# Tuning an antibody Fv against a bacterial DUF4440 protein

The target is a bacterial protein containing a DUF4440 domain. Its site is a patch of strands and the loops beside them.

Target sequence: MKIPLLLLSGWALMLPASAALPPQYQNAKDLDVMVGYLKAHEAVMATFTSIDLQHFVIHFGADCQIVFGRAYKPKPAGWVGPADPLEFKRSTCRVDADLGTG

Starting Fv, heavy and light chains: VH: EVQLVESGGGVVQPGRSLRLSCAASGFTLPSIPMHWVRQAPGKGPEWVAVISRKSGRTHSADSVKGRFTISRDNSFNTLYLQMNSLGPEDTAVYYCARDLDDLDVPFGGNILGFWGQGTLVTVSS VL: QSVLTQPPSVSGAPGQRVTISCTGSSSNIGAGYSVHWYQQLPGRAPKLLIFDNYDRPSGVPDRFSGSKSGTSASLAITGLQTEDEAYYYCQSSDSDSSTPVFGGGTKVTVL

This is the structural model for those sequences.
């Protein structure tokens, strides 16, 4: 039996065309960022209710949200890799009420 | 098309009250957070107050807390700013502003995507 | 004083690049809050130009761009045109109050 190197080379050339991370790995990366925020902000964690991975939002308190979005990172032309990491963008409510406790 | 039209500005003496209105069209007020922002002559904007979309909870800048009240009337799709105990430092163009709608975020986050044309309030003796 | 610091004016010739700085502190931009930019033409209300540091609303030309680093942000205008003569304001949120905070504005003059 011989597996021609040309077939392996052909498959390698075709594989990079689907460059994004598989959904489960992309979701894990995004969730790590959002959960990391919760762990760093006890007041938000205390009233946290849900995470929306479609819109990158943490819901907390009454009608409060932490909004995330993609960080822009310059890329070479023809970049075929993972999406930019999530970054915190804003909160619609106070998130650092614990800063004054001491 | 989203439109915001402020009215109710004018010249008032210190210590008096004034109520501003903002007629909204192209969307319903309870669907999105609404803001009042003011701009004194020759200065940058200063945020004044916000009303949340769902619960109608409000928050105001420290400089106006206790004196100014944001509210809305959903039947007339109108936002209000009740301004009491006015002083010269309150002289400004007052804008109503809507949060950015196209993010599909139920409670927006201080991105003032749409502004009215403003109404001038002058406090002078 | 404005919470965010901007230069009072910048100028450039048509076709050139100008930048406008917006300097905050550890309680606003430095806490990770996004920066938004508004253009205000004379006698007009402000108009959203850039949001969430980098994003352009529909209809804003790509010669306007934003960036953020540390406690500061910047708006760049390339291919400067006479219609770009206006005041430009940056805006973020402050973690101490979770309220919007603005810069004092920068007049862009096209020479």
């Amino acid at each position: 039996m011989k597996i021609p190197l040309l077939l392996l080379s052909g498959w390698a050339l075709m594989l990079p065309a689907s460059a994004a991370l598989p959904p489960q790995y992309q979701n894990a990366k995004d969730l790590d960022v959002m959960v990391g925020y919760l762990k760093a902000h006890e007041a938000v964690m205390a009233t946290f209710t849900s995470i929306d991975l479609q819109h990158f939002v943490i819901h907390f308190g009454a009608d409060c949200q932490i909004v995330f979005g993609r960080a822009y990172k310059p890329k070479p032309a023809g970049w075929v890799g993972p999406a930019d990491p999530l970054e915190f963008k804003r909160s619609t409510c106070r998130v650092d009420a614990d800063l004054g406790t001491g | 098309e989203v439109q915001l039209v402020e009215s109710g500005g004018g010249v008032v003496q210190p210590g008096r009250s004034l109520r501003l209105s903002c007629a909204a069209s192209g969307f319903t007020l309870p669907s999105i957070p609404m803001h009042w922002v003011r701009q004194a002559p020759g200065k940058g904007p200063e945020w004044v107050a916000v009303i949340s979309r769902k619960s109608g909870r409000t928050h105001s800048a420290d400089s106006v807390k206790g004196r100014f009240t944001i509210s809305r009337d959903n039947s007339f799709n109108t936002l209000y700013l009740q301004m009491n105990s006015l002083g010269p430092e309150d002289t400004a163009v007052y804008y109503c502003a809507r949060d950015l709608d196209d993010l599909d975020v139920p409670f927006g986050g201080n991105i003032l995507g749409f502004w009215g044309q403003g109404t001038l309030v002058t406090v002078s003796s | 004083q404005s919470v965010l610091t901007q230069p009072p004016s910048v100028s450039g010739a048509p076709g050139q690049r100008v930048t406008i700085s917006c300097t905050g502190s550890s309680s606003n931009i430095g806490a990770g809050y996004s920066v938004h930019w508004y253009q205000q033409l004379p006698g007009r209300a402000p108009k959203l130009l850039i949001f969430d540091n980098y994003d352009r609303p529909s209809g804003v030309p790509d010669r306007f761009s934003g960036s953020k680093s540390g406690t500061s942000a910047s708006l760049a205008i390339t291919g400067l045109q006479t219609e770009d003569e206006a005041y430009y304001y940056c805006q973020s949120s402050d973690s101490d109050s979770s309220t919007p905070v603005f810069g004092g504005g920068t007049k862009v003059t096209v020479l």

Numbering runs sequentially along each chain. Structures and effects on binding all come from computer predictions, and none is measured. Each trial is compared with the parent, the best design up to that point.

## Trial 1

Light serine 34 goes to aspartate. The serine packs against target Lys89 and hydrogen-bonds to its backbone through both side chain and main chain.

The variant is predicted to perform far worse than the parent. No reliable pose emerges, perhaps because a larger, charged group fits poorly so near the target backbone.

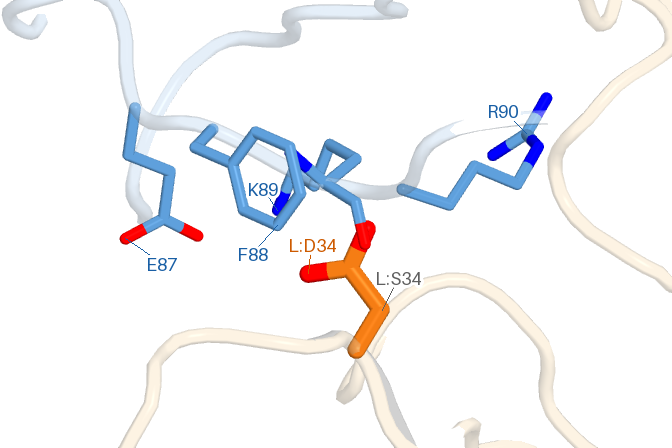
Light Ser34 to Asp, overlaid on the parent's pose near target Glu87 to Arg90, with the old side chain gray, the new one orange and the target blue. Dashes in these pictures mark polar contacts in a single prediction; the text goes by what most predictions agree on, which may be fewer bonds.

## Trial 2

Heavy proline 106 goes to valine, heavy asparagine 110 to glutamine, and light serine 34 to alanine. Only the serine has a steady contact, with target Lys89.

This binder is expected to bind more tightly and becomes the parent. Light Ala34 keeps the main-chain bond and packing, while heavy Gln110 makes no steady contact. Heavy Val106 and Phe107 now bond to the backbone of target Thr92, and light Asp96 leaves target Arg94 and Asp96. Replacing proline frees a backbone NH and may help the loop pair with the strand, though no swap is isolated.

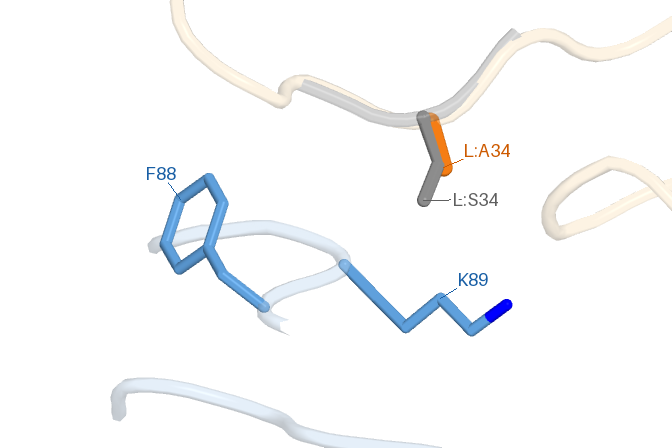
Light Ser34 to Ala beside target Phe88 and Lys89.

## Trial 3

The light swaps are glycine 32 to leucine, tyrosine 33 to asparagine, and aspartate 52 to isoleucine. Gly32 grazes target Phe88 and Lys89, Tyr33 packs against target Phe88 and Arg90, and Asp52 holds target Lys89 and salt-bridges Arg90.

The variant is predicted to bind much more weakly. Its pose is uncertain, but removing both a ring and an acid from around target Arg90 is a plausible cause.

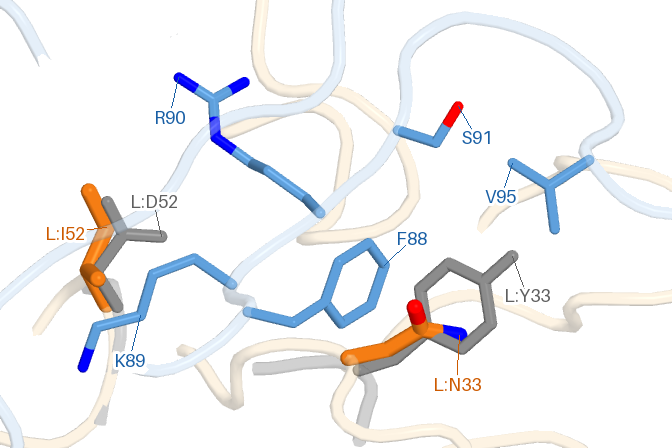
Light Tyr33 to Asn and Asp52 to Ile, overlaid on the parent's pose near target Phe88 to Ser91.

## Trial 4

Heavy glycine 109 goes to arginine, light tyrosine 33 to phenylalanine, and light serine 98 to threonine. The glycine's backbone bonds to target Arg90 and Ser91, the tyrosine lies against target Phe88 and Arg90, and the serine bonds to target Arg94.

These swaps are predicted to leave a far weaker binder, with no dependable pose. A bulky positive residue beside target Arg90 is my main suspect, although the milder swaps may contribute.

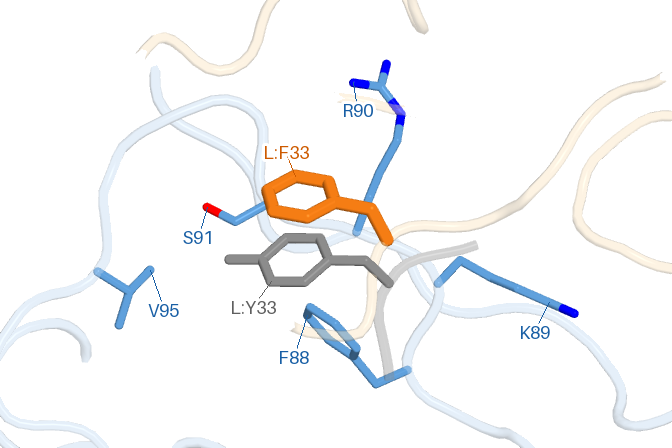
Light Tyr33 to Phe near target Phe88 to Ser91.

## Trial 5

Heavy phenylalanine 107 goes to leucine and heavy glycine 108 to valine. The phenylalanine pairs with the backbone of target Thr92 and covers Cys93 and Arg94, while the glycine brushes target Ser91 and Thr92.

In the prediction, the variant does worse than the parent. Heavy Leu107 keeps only target Arg94, and heavy Val108 packs against target Ser91 and Cys93. That packing apparently cannot make up for the lost ring and backbone bond.

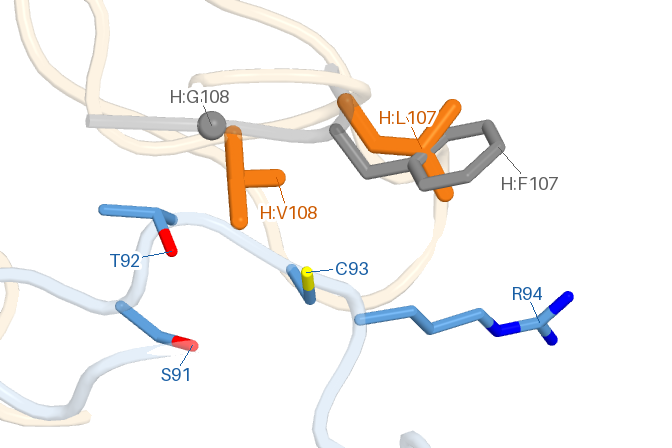
Heavy Phe107 to Leu and Gly108 to Val along target Ser91 to Arg94.

## Trial 6

Heavy aspartate 104 goes to glutamate and light serine 95 to arginine. The aspartate sits near the like-charged target Asp63, and the serine has no steady partner.

The binder is expected to hold the target more tightly, so both swaps carry forward. Heavy Glu104 packs against target Asp63 and makes a backbone hydrogen bond to Gln65, which heavy Leu103 now also touches. Light Arg95 just grazes target Leu99 and Gly100. The longer acid may seat the loop better despite the repulsion, but either swap could be responsible.

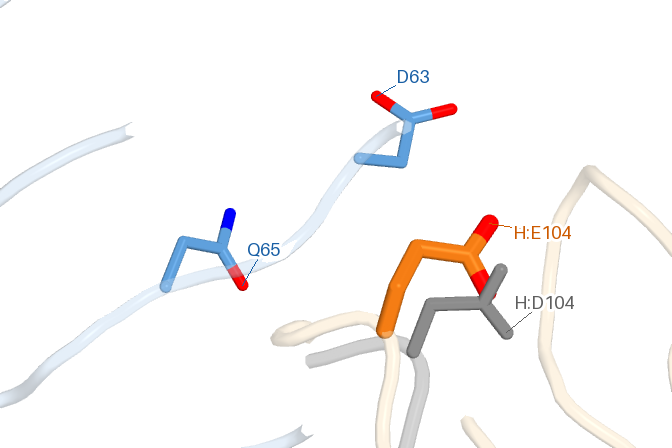
Heavy Asp104 to Glu beside target Asp63 and Gln65.

## Trial 7

Heavy glycine 109 goes to glutamine, light serine 26 to asparagine, and light arginine 95 to lysine. The glycine bonds to target Arg90 and Ser91, the serine has no steady contact, and the arginine skims target Leu99 and Gly100.

The variant is predicted to show much weaker binding. The pose shifts, and although heavy Gln109 engages target Arg90, the Ser91 bond disappears, as does heavy Asp101's salt bridge to Arg90. There may be no room for a side chain at heavy 109.

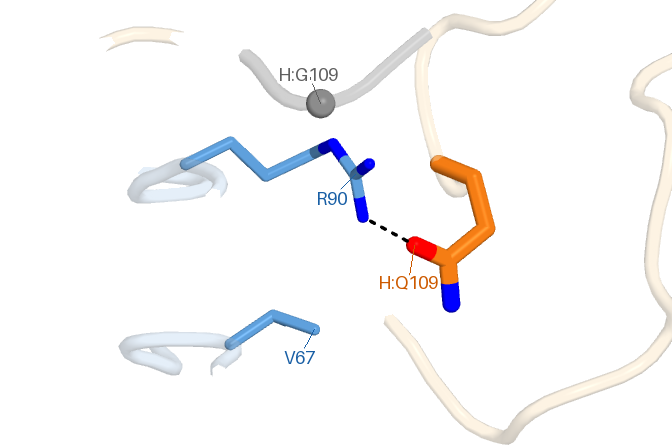
Heavy Gly109 to Gln near target Val67 and Arg90, with the parent overlaid on the new pose.

## Trial 8

Heavy glutamate 104 and heavy isoleucine 111 each go to proline, and light tyrosine 33 to aspartate. The glutamate contacts target Asp63 and Gln65, the isoleucine target Arg90, and the tyrosine target Phe88 and Arg90.

These swaps are expected to make a weaker binder. In a shifted pose, heavy Pro104 and Pro111 touch target Gln65 and Arg90 respectively, but light Asp33 hardly reaches the target and heavy Gly109 loses its bonds. The missing ring and a stiffer loop could both matter.

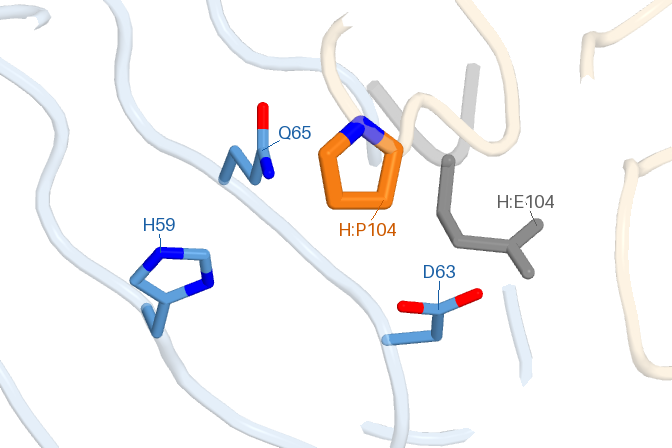
Heavy Glu104 to Pro near target His59, Asp63 and Gln65, with the parent overlaid on the new pose.

## Trial 9

Heavy phenylalanine 107 goes to isoleucine and light glycine 32 to proline. The first lies along target Thr92 to Arg94, and the second lightly touches target Phe88 and Lys89.

The variant is computed to fare far worse than the parent, and its placement is unreliable. Isoleucine lacks the flat ring and proline restricts the backbone, so either may spoil the fit.

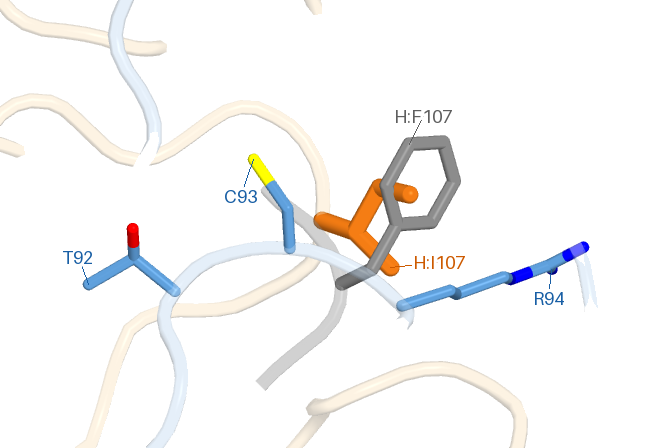
Heavy Phe107 to Ile beside target Thr92, Cys93 and Arg94.

## Trial 10

The only swap is heavy glutamate 104 to proline, at the contact with target Asp63 and Gln65.

This binder is predicted to bind far less tightly. The pose moves, heavy Pro104 lands on target His55, and heavy Phe107 loses its bond to target Thr92. Proline probably distorts the loop, though the contacts don't explain why trial 8, which includes it, suffers less.

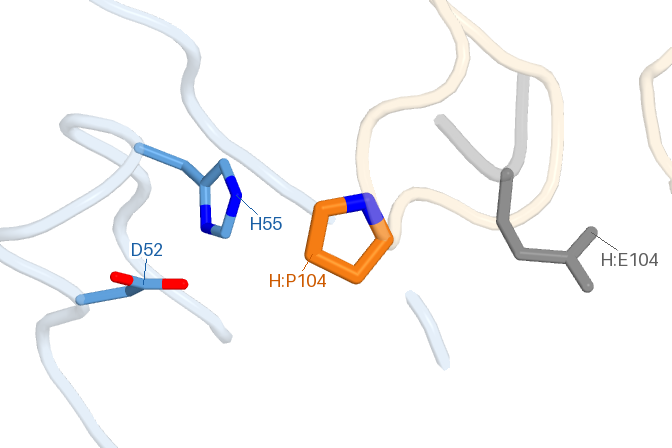
Heavy Glu104 to Pro near target Asp52 and His55, with the parent overlaid on the new pose.

## Trial 11

Light tyrosine 54 goes to glycine and light arginine 95 to asparagine. The tyrosine rests on target Ala71 and Tyr72 and bonds to Glu87, while the arginine grazes target Leu99 and Gly100.

The variant is expected to show much weaker binding. Light Gly54 only brushes target Tyr72, and light Asn95 skims target Arg94 to Asp96. Losing the tyrosine's packing and hydrogen bond is the likelier cause.

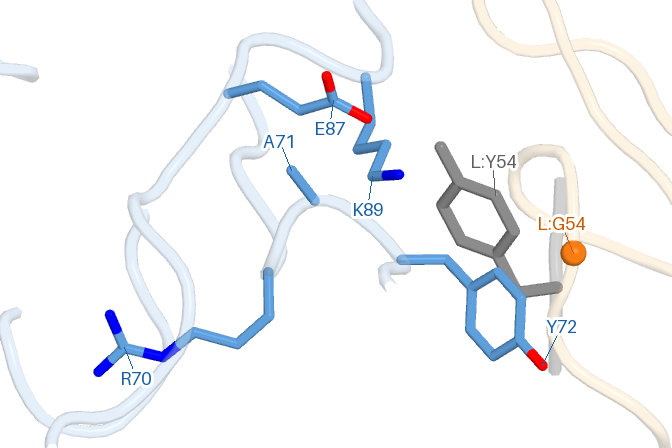
Light Tyr54 to Gly near target Ala71, Tyr72 and Glu87.

## Trial 12

Heavy glycine 108 goes to glutamate and light glycine 32 to arginine. The heavy glycine brushes target Ser91 and Thr92, the light one target Phe88 and Lys89.

The swaps are predicted to leave a much weaker binder, without a trustworthy pose. These glycines may allow a close approach that long, charged side chains block.

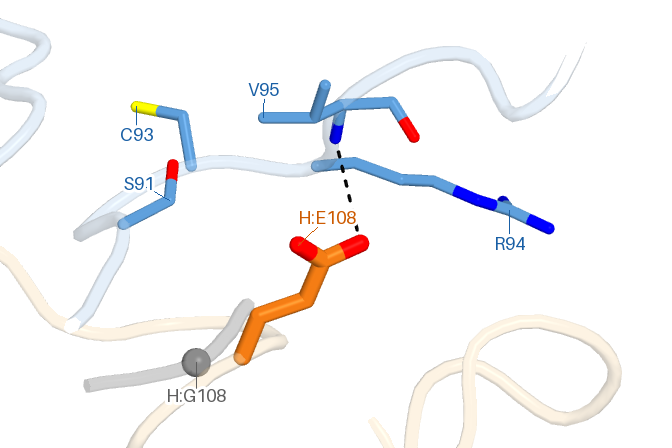
Heavy Gly108 to Glu near target Ser91, Cys93, Arg94 and Val95.

## Trial 13

Heavy aspartate 99, which has no steady target contact, goes to asparagine.

The variant is predicted to outperform the parent and replaces it. Heavy Asn99 has no steady contact either, so contacts don't explain the gain. Removing a charge at the base of CDR-H3 might settle the loop.

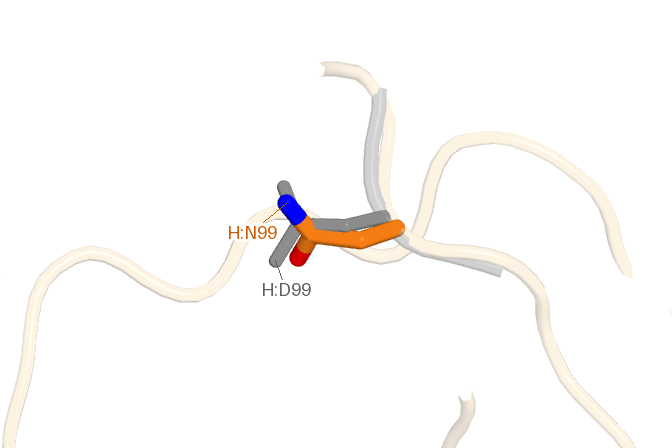
Heavy Asp99 to Asn, with no target residue close enough to draw.

## Trial 14

Heavy glutamate 104 goes to proline and light serine 98 to tyrosine. The glutamate rests against target Asp63, and the serine bonds to target Arg94.

This binder is expected to bind much less tightly. Light Tyr98 packs against target Cys93 and Arg94 and bonds to the backbone of Val95 and Asp96. Heavy Pro104 still touches target Asp63, but heavy Gly109 loses its bonds, again suggesting a distorted loop.

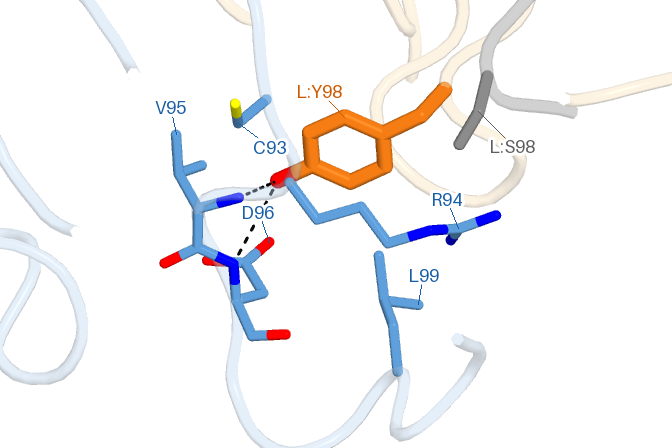
Light Ser98 to Tyr near target Cys93 to Asp96 and Leu99.

## Trial 15

Light serine 98 goes to tyrosine alone, at the hydrogen bond to target Arg94.

The variant is predicted to show weaker binding than the parent. The ring packs against target Arg94 without that bond, apparently a poor trade. The milder drop suggests the proline adds to the loss in trial 14.

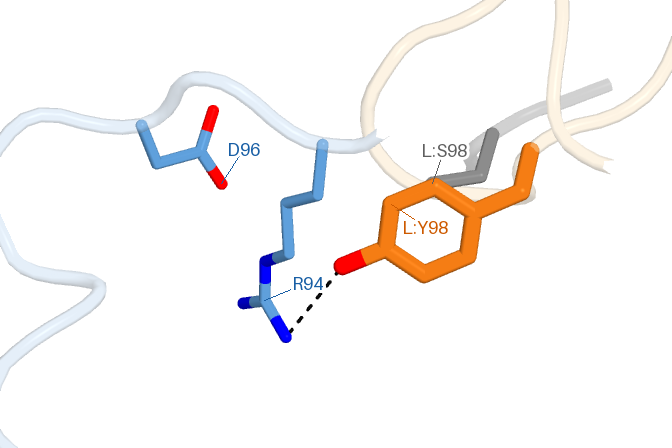
Light Ser98 to Tyr beside target Arg94 and Asp96.

## Trial 16

Heavy isoleucine 111, which packs against target Arg90, goes to leucine.

The swap is expected to leave a far weaker binder. Leucine still touches target Arg90, but heavy Gly109 loses its bond to that arginine and heavy Phe107 leaves target Cys93. Isoleucine's branching near the backbone probably braces the loop.

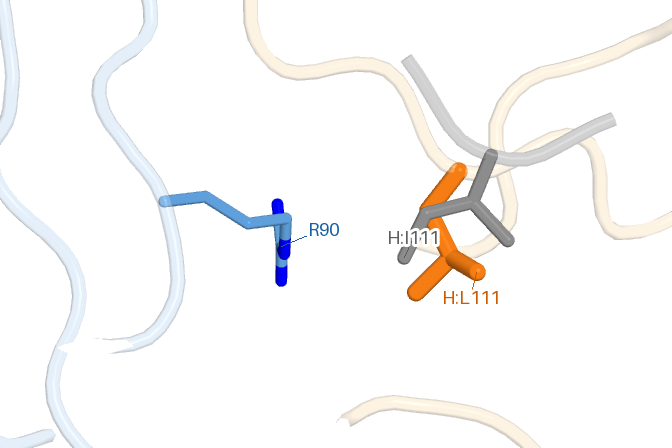
Heavy Ile111 to Leu against target Arg90.

## Trial 17

Heavy proline 33 goes to alanine, heavy glutamate 104 to proline, and light serine 98 to tyrosine. The old proline has no steady contact, the glutamate touches target Asp63, and the serine bonds to target Arg94.

The variant is predicted to perform far worse than the parent. Light Tyr98 covers target Cys93 and Arg94, and heavy Arg53 gains a salt bridge to target Asp63. However, heavy Ala33 and Pro104 make no steady contact, and heavy Gly109 lets go of target Arg90. The new bridge seemingly cannot offset the disturbed loop.

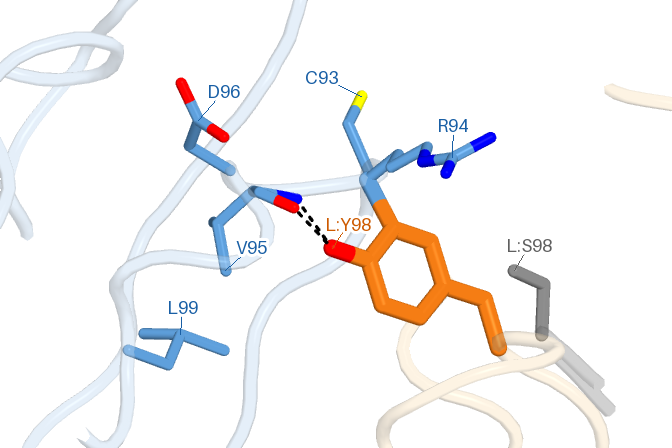
Light Ser98 to Tyr near target Cys93 to Asp96 and Leu99.

## The best design and what the target wants

The best design comes from trial 13 and carries heavy Asn99, Glu104, Val106 and Gln110 with light Ala34 and Arg95. It is predicted to bind far better than the start, with moderate confidence in the interface.

Final sequence: VH: EVQLVESGGGVVQPGRSLRLSCAASGFTLPSIPMHWVRQAPGKGPEWVAVISRKSGRTHSADSVKGRFTISRDNSFNTLYLQMNSLGPEDTAVYYCARNLDDLEVVFGGQILGFWGQGTLVTVSS VL: QSVLTQPPSVSGAPGQRVTISCTGSSSNIGAGYAVHWYQQLPGRAPKLLIFDNYDRPSGVPDRFSGSKSGTSASLAITGLQTEDEAYYYCQSSDRDSSTPVFGGGTKVTVL

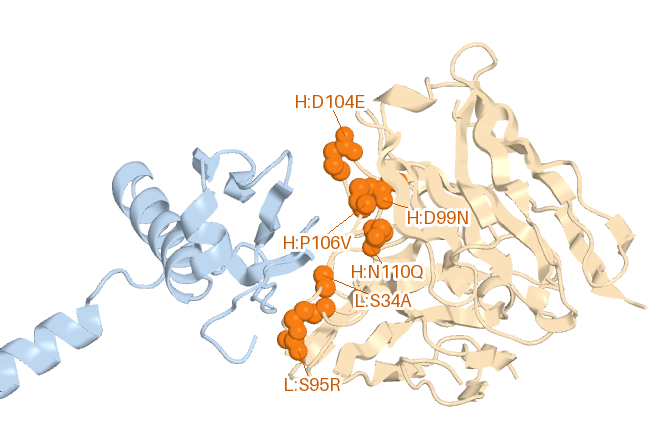
The final complex, with the target pale blue, the binder pale orange and the changed side chains as orange spheres.

The predictions favor a binder that follows the target backbone from Lys89 to Thr92, using a small residue at light 34, glycine at heavy 109 and phenylalanine at heavy 107. Target Arg90 is the hub, met by acids at heavy 101 and light 52, tyrosine at light 33 and isoleucine at heavy 111. At the edges, light Tyr54 covers target Ala71 and Tyr72, light Ser98 bonds to target Arg94, and heavy Leu103 and Glu104 meet target Gln65 and Asp63. Neutral asparagine is preferred to aspartate at heavy 99.

Single swaps argue against aspartate at light 34, tyrosine at light 98, proline at heavy 104 and leucine at heavy 111. Combined swaps also caution, less firmly, against removing the interface's aromatic rings or replacing the glycines at heavy 108, heavy 109 and light 32. Above all, the predictions favor preserving the backbone hydrogen bonds over adding side-chain contacts.